A nanobody against an IclR-ED domain-containing protein

The surface this nanobody covers belongs to an IclR-ED domain-containing protein from Bosea sp. Tri-44. It takes in an arginine-rich stretch, the side of a neighbouring helix, a small nonpolar patch, and a loop carrying a tryptophan and a proline. All structures and binding effects described here are computed, and none has been measured.

Target sequence: MPAIAPLMRQEATRRRVNVGLAAADGDMMVYLESFRYSPRSSFRTVVSGQRVPIELTSLGRAYLRALPQQEQIRELHVIAERRSRAWPQLEADIRASFTELETDGFCIVRWQPGVAAVAASILLPGLAPHALNMSIASSEPLPALRRTLGPWLLDLRRRCLADLEASLLPEN

Starting nanobody, 116 residues: QVQLVESGGGLVQPRGSLRLSCAASGFTSSIFFTSWYRQAPGKEREMVSTIDSDNGSTNYSDSVKGRFTISRDNAKNTVYLHMNSLKPEDTAVYYCNATTRYGNPWGQGTQVTVSS

Structure prediction before any mutation:
Amino acid sequence: MPAIAPLMRQEATRRRVNVGLAAADGDMMVYLESFRYSPRSSFRTVVSGQRVPIELTSLGRAYLRALPQQEQIRELHVIAERRSRAWPQLEADIRASFTELETDGFCIVRWQPGVAAVAASILLPGLAPHALNMSIASSEPLPALRRTLGPWLLDLRRRCLADLEASLLPEN
Amino acid sequence: QVQLVESGGGLVQPRGSLRLSCAASGFTSSIFFTSWYRQAPGKEREMVSTIDSDNGSTNYSDSVKGRFTISRDNAKNTVYLHMNSLKPEDTAVYYCNATTRYGNPWGQGTQVTVSS
Repeated sequence: MPAIAPLMRQEATRRRVNVGLAAADGDMMVYLESFRYSPRSSFRTVVSGQRVPIELTSLGRAYLRALPQQEQIRELHVIAERRSRAWPQLEADIRASFTELETDGFCIVRWQPGVAAVAASILLPGLAPHALNMSIASSEPLPALRRTLGPWLLDLRRRCLADLEASLLPEN
Repeated sequence: QVQLVESGGGLVQPRGSLRLSCAASGFTSSIFFTSWYRQAPGKEREMVSTIDSDNGSTNYSDSVKGRFTISRDNAKNTVYLHMNSLKPEDTAVYYCNATTRYGNPWGQGTQVTVSS
């Protein structure tokens, strides 16, 4: 993932948002790259290794939606057993995020206070799905935030995929 | 529909210990995670520790690993933060937060001051 880190860092600075790339590990998404925007940029902390729950986050739901069908079914079953108390409604929330991913190319979730995040998957040959996100500290309603963050994320994703494809092609 | 009340803050000397409590009431069955955050003067609020209400899994920020322990008493709907080996940089208002399907309510906060 070093190939896309410069794009992520540049976009975090340009848009004044946090930008991250995560992969699944157990029941959590783990940040492999994270560029946090700070007005004092010298205080920026790279939060590699930070973990967030798969079933409650835009990152995790983007990962789940991108899984092959049999793996997705198994992962959802594991979540249902762990979250049995709330599963009917949690499943509905996850399925709504899947619909967003299918129709809009990203999903948006506010799982932590005052933070909203959009996410979409990045598929790499031979690897489990990764998820790219943008997050911002804001209490604005999600529909307003998705109108700015969504297009920004999708543009960044397109640029990241182009660079990843270029880096995977052998030179002749 | 979840209310959180913190207690246990106070003044403590370096290398001392303190236990914070977060008592939850209301629809406590809707809680997925209970977390401790802190905010020092002039700084952003930061996550300190979190505990999963279903399987008890814990997570800690790097700055407190090995020194702080989060635990839960299910019978009392209370989550504790045991703080050991306290340092002046742990001085902050400590907030309890619940992650629920319906929202992420905060407690009012409790001041922890570590003086030398």

Residues are numbered sequentially along each chain, not by an antibody scheme. In the starting model, the binder's CDR1 lies against target P53, L56, R83, R85 and A86, and its CDR2 meets R83 and R85. CDR3 reaches target Q89 and D93 on the helix and, along with two framework residues, the loop from W111 to P113. Every replacement is made in the binder, on the best design so far, called the incumbent.

We begin with D54Y in CDR2, where the aspartate forms salt bridges with target R83 and R85. Our model estimates that the replacement diminishes binding. The variant has no reliable docked position, so its contacts cannot be read. Tyrosine is uncharged, and losing a carboxylate between two arginines is a likely cost.

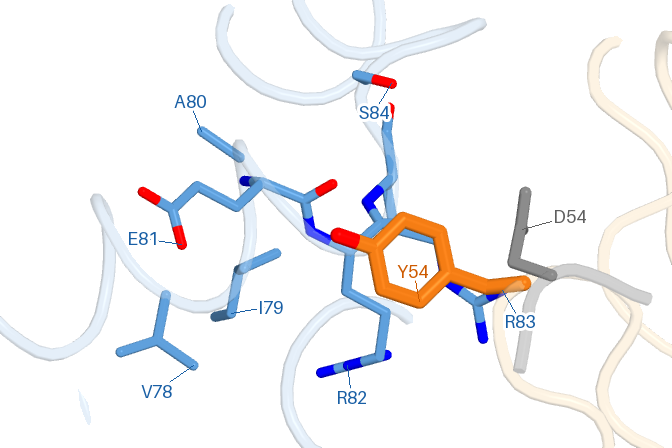
D54Y laid onto the earlier design's pose near target R82, R83 and S84, with the old side chain gray, the new one orange and target residues blue. Here and below, any dashes link polar atoms that lie close in one sampled model; some don't hold up in repeat predictions, and the text doesn't count them.

N104D alters a CDR3 asparagine that hydrogen-bonds to the backbone of target W111 and rests against P113. One would expect this variant to bind more weakly than the incumbent. The model cannot place it with confidence. Aspartate has nearly the same shape but cannot donate a hydrogen bond, which would matter if the partner is a backbone carbonyl.

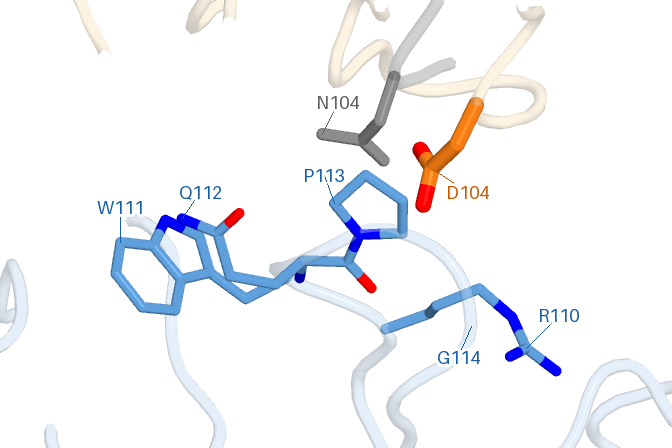
N104D beside the target loop from R110 to G114.

R101L replaces a CDR3 arginine that lies against target Q89 and D93 and forms a salt bridge with the latter. Introducing it raises the predicted affinity, and the variant becomes the incumbent. The leucine touches target Q89 and L90, and binder F33 gains contact with target W111. Gone are the salt bridge and two hydrogen bonds, from binder S29 to target R85 and from binder Y37 to target Q112. Nonpolar packing against L90 is plausibly worth more than an ion pair that must compete with water.

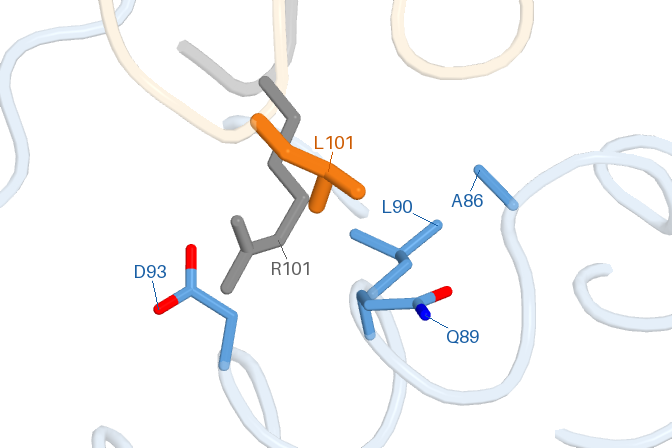
R101L with target A86, Q89, L90 and D93.

F33Y adds a hydroxyl to a CDR1 ring that sits against target P53, L56 and W111. The prediction is a neutral change, so F33 stays. Tyrosine keeps P53 and L56, loses W111 and hydrogen-bonds to target R83, while binder S29 recovers its backbone hydrogen bond to R85. The gains and the loss appear to cancel.

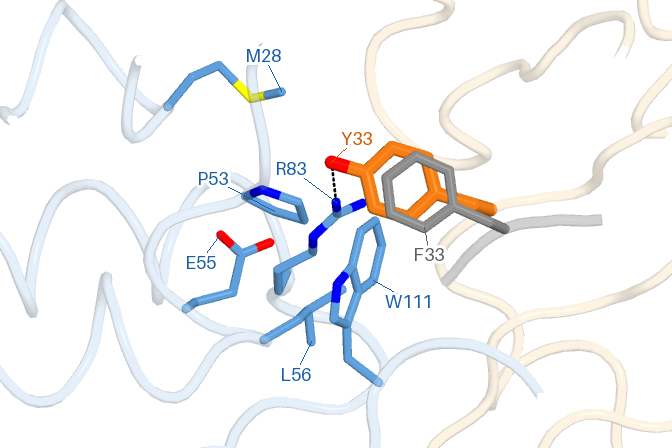
F33Y among target P53, L56, R83 and W111.

Next door, F32I replaces a ring that contacts target L56, R83, A86 and L90. After this replacement, the binder is predicted to hold on far more loosely than the incumbent does. No dependable pose emerges. Isoleucine is also hydrophobic, but it is shorter and branches near the backbone, so it probably cannot span the same residues.

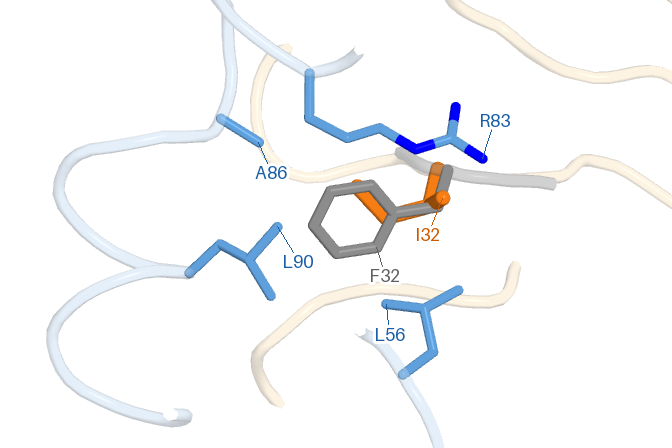
F32I with target L56, R83, A86 and L90.

L101F puts a ring in place of the leucine that touches target Q89 and L90. Judged against the incumbent, it confers greatly diminished binding in the model. The variant's placement is uncertain. Since the long but flexible arginine could dock from this position, the trouble may be the ring's width and rigidity.

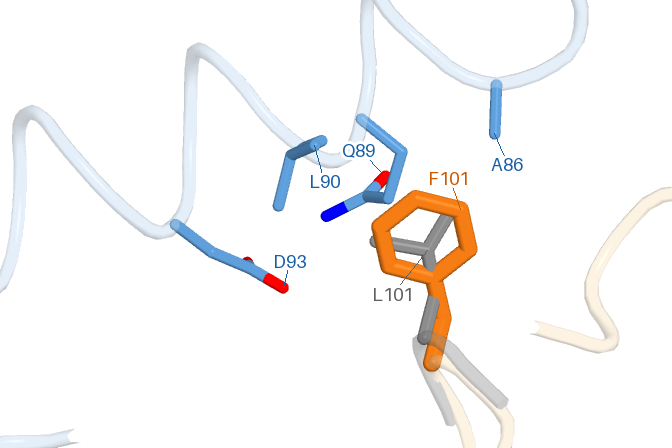
L101F beside target A86, Q89, L90 and D93.

D52E lengthens a CDR2 side chain that forms a salt bridge with target R83. Our model estimates a large loss of binding. It offers no trustworthy pose to inspect. The charge is unchanged, which suggests that one extra methylene misplaces the carboxylate or crowds its surroundings.

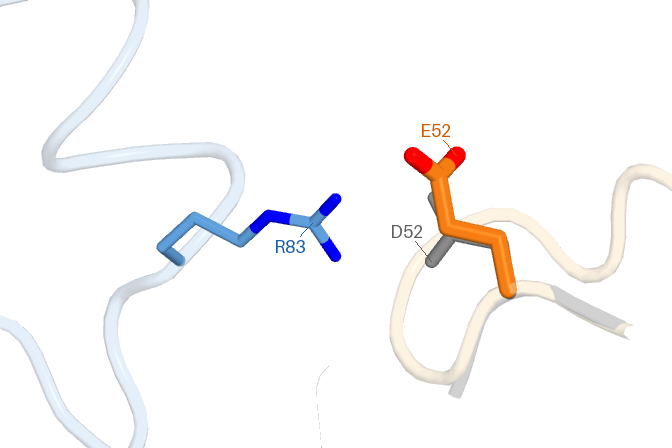
D52E laid onto the earlier design's pose beside target R83.

N104K returns to the asparagine that bonds to the backbone of target W111 and touches P113. One would expect this variant to bind far more weakly than the incumbent. It too lacks a convincing docked position. Lysine can donate hydrogen bonds, but it probably overshoots this one, and it brings positive charge near target R110.

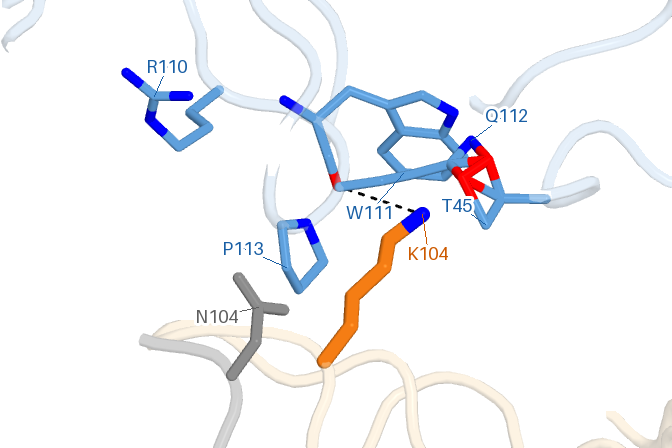
N104K near target R110, W111, Q112 and P113.

S29D changes a CDR1 serine that only grazes target R85 and A86 in the incumbent. Introducing it raises the predicted affinity, and it is carried forward with R101L. The aspartate forms a salt bridge with R85. The gain likely comes from giving a little-used position a charge that complements the target's arginines.

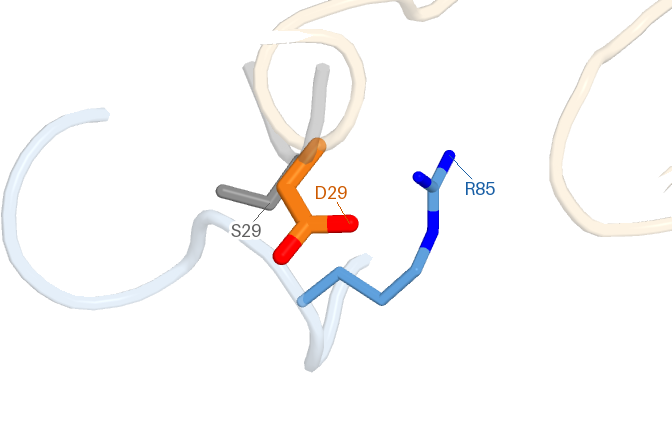
S29D beside target R85.

N97F enlarges a CDR3 residue that rests on target P113. By the model's account, this is probably a worse binder. The ring still touches P113, but binder N104 loses both its hydrogen bond to W111 and its own contact with P113. The added bulk seems to push a useful neighbour out of place.

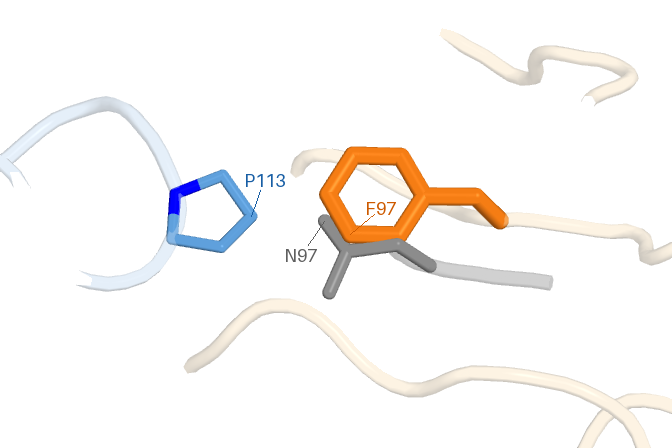
N97F beside target P113.

Y102K replaces a CDR3 tyrosine that just brushes target Q89. After this replacement, the binder is predicted to hold on more tightly, and the variant becomes the incumbent. The lysine makes no lasting contact with the target, although binder L101 now also touches target D93. The loop may settle differently, but the contacts do not clearly explain the gain.

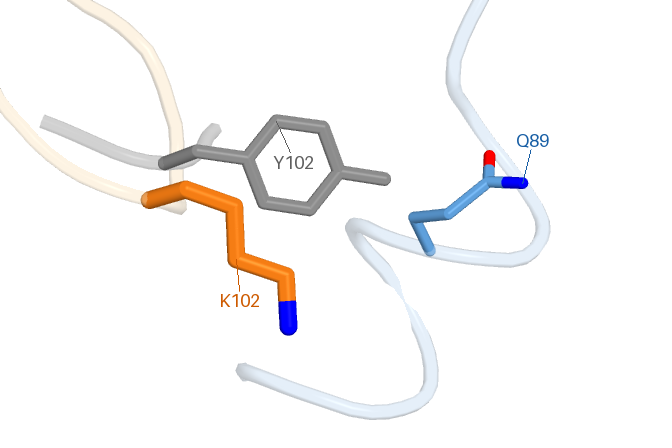
Y102K near target Q89.

N55S shortens a CDR2 residue in marginal contact with target D27 and R82. Judged against the incumbent, it confers about the same predicted binding, and N55 is retained. The serine has no persistent partner on the target, so this position probably contributes little with either residue.

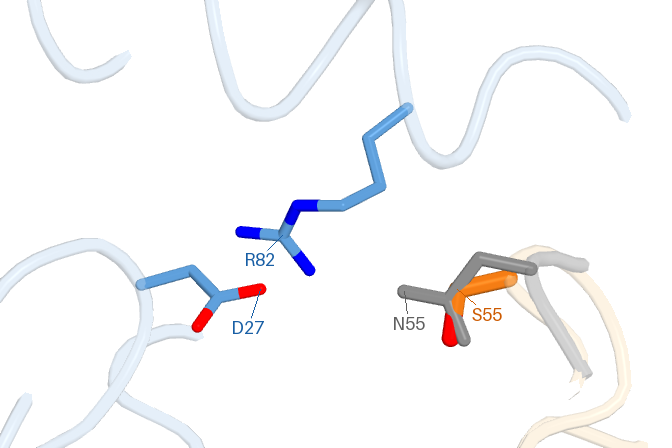
N55S near target D27 and R82.

D54A trims the aspartate that pairs with target R83 and R85. Our model estimates that it diminishes binding. Alanine still touches R83 and binder D29 adds packing against R85, but both salt bridges from position 54 are lost. With a small and a large uncharged residue both faring worse, the missing charge is the likely common cause.

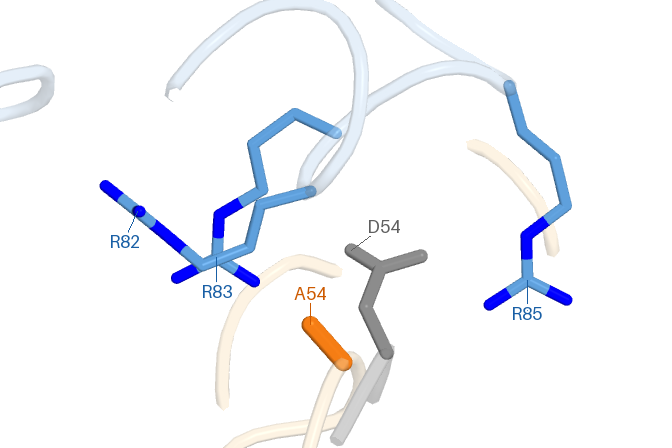
D54A with target R82, R83 and R85.

N104P replaces the asparagine that bonds to the backbone of target W111 and now lies against both Q112 and P113. One would expect weaker binding than the incumbent's. Proline keeps only a faint contact with P113. It has no hydrogen-bond donor and restricts the backbone. Taken with aspartate and lysine, it suggests that the site needs a short, neutral donor.

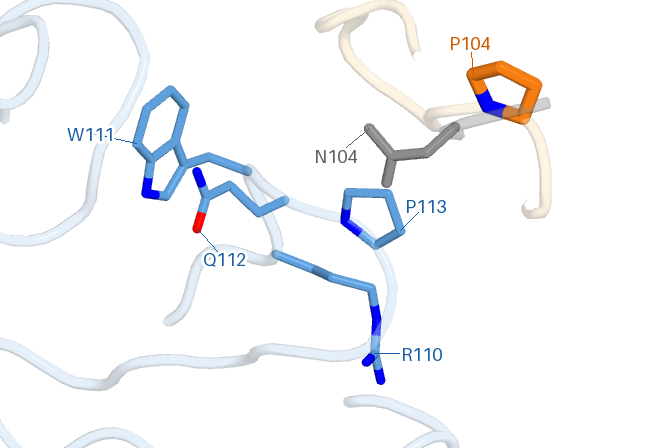
N104P beside the target loop from R110 to P113.

L101D puts a charge in place of the leucine that contacts target Q89, L90 and D93. Introducing it sharply lowers the predicted affinity. The model finds no secure pose. Aspartate probably gives up the packing against L90 while being repelled by D93.

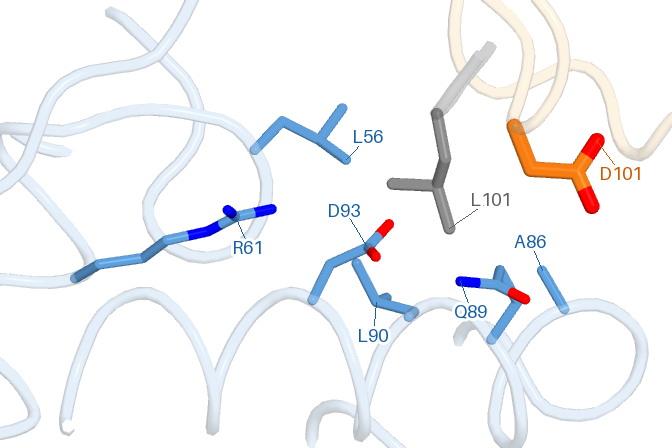
L101D with target R61, A86, Q89, L90 and D93.

The best design overall is S29D+R101L+Y102K. It is predicted to bind far better than the starting nanobody, and its interface is modelled with confidence.

Final sequence: QVQLVESGGGLVQPRGSLRLSCAASGFTDSIFFTSWYRQAPGKEREMVSTIDSDNGSTNYSDSVKGRFTISRDNAKNTVYLHMNSLKPEDTAVYYCNATTLKGNPWGQGTQVTVSS

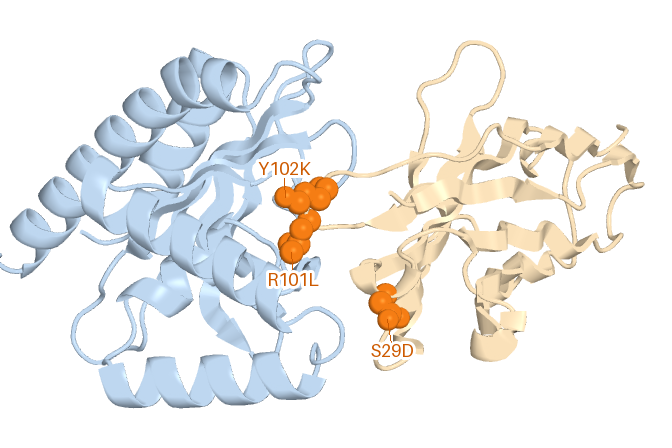
The whole final complex, with the target pale blue, the binder pale orange and the side chains that differ from the start as orange spheres.

Against this target, the predictions favor aspartates at binder positions 29, 52 and 54, facing target R83 and R85. They favor phenylalanine at binder 32, across target L56, R83, A86 and L90, and accept phenylalanine or tyrosine at 33, against target P53 and L56. On the target helix, leucine is the preferred residue at binder 101. Lysine is preferred to tyrosine at 102, for unclear reasons. The target's W111 to P113 loop is best met by asparagines at binder 97 and 104, with framework Y37 and W106 also resting on P113, though neither was varied. The changes the predictions advise against are removing the charge at 54, lengthening the acid at 52, swapping the ring at 32 for isoleucine, placing a ring at 97 or 101, putting an acid at 101, and trading the amide at 104 for a charge or a proline.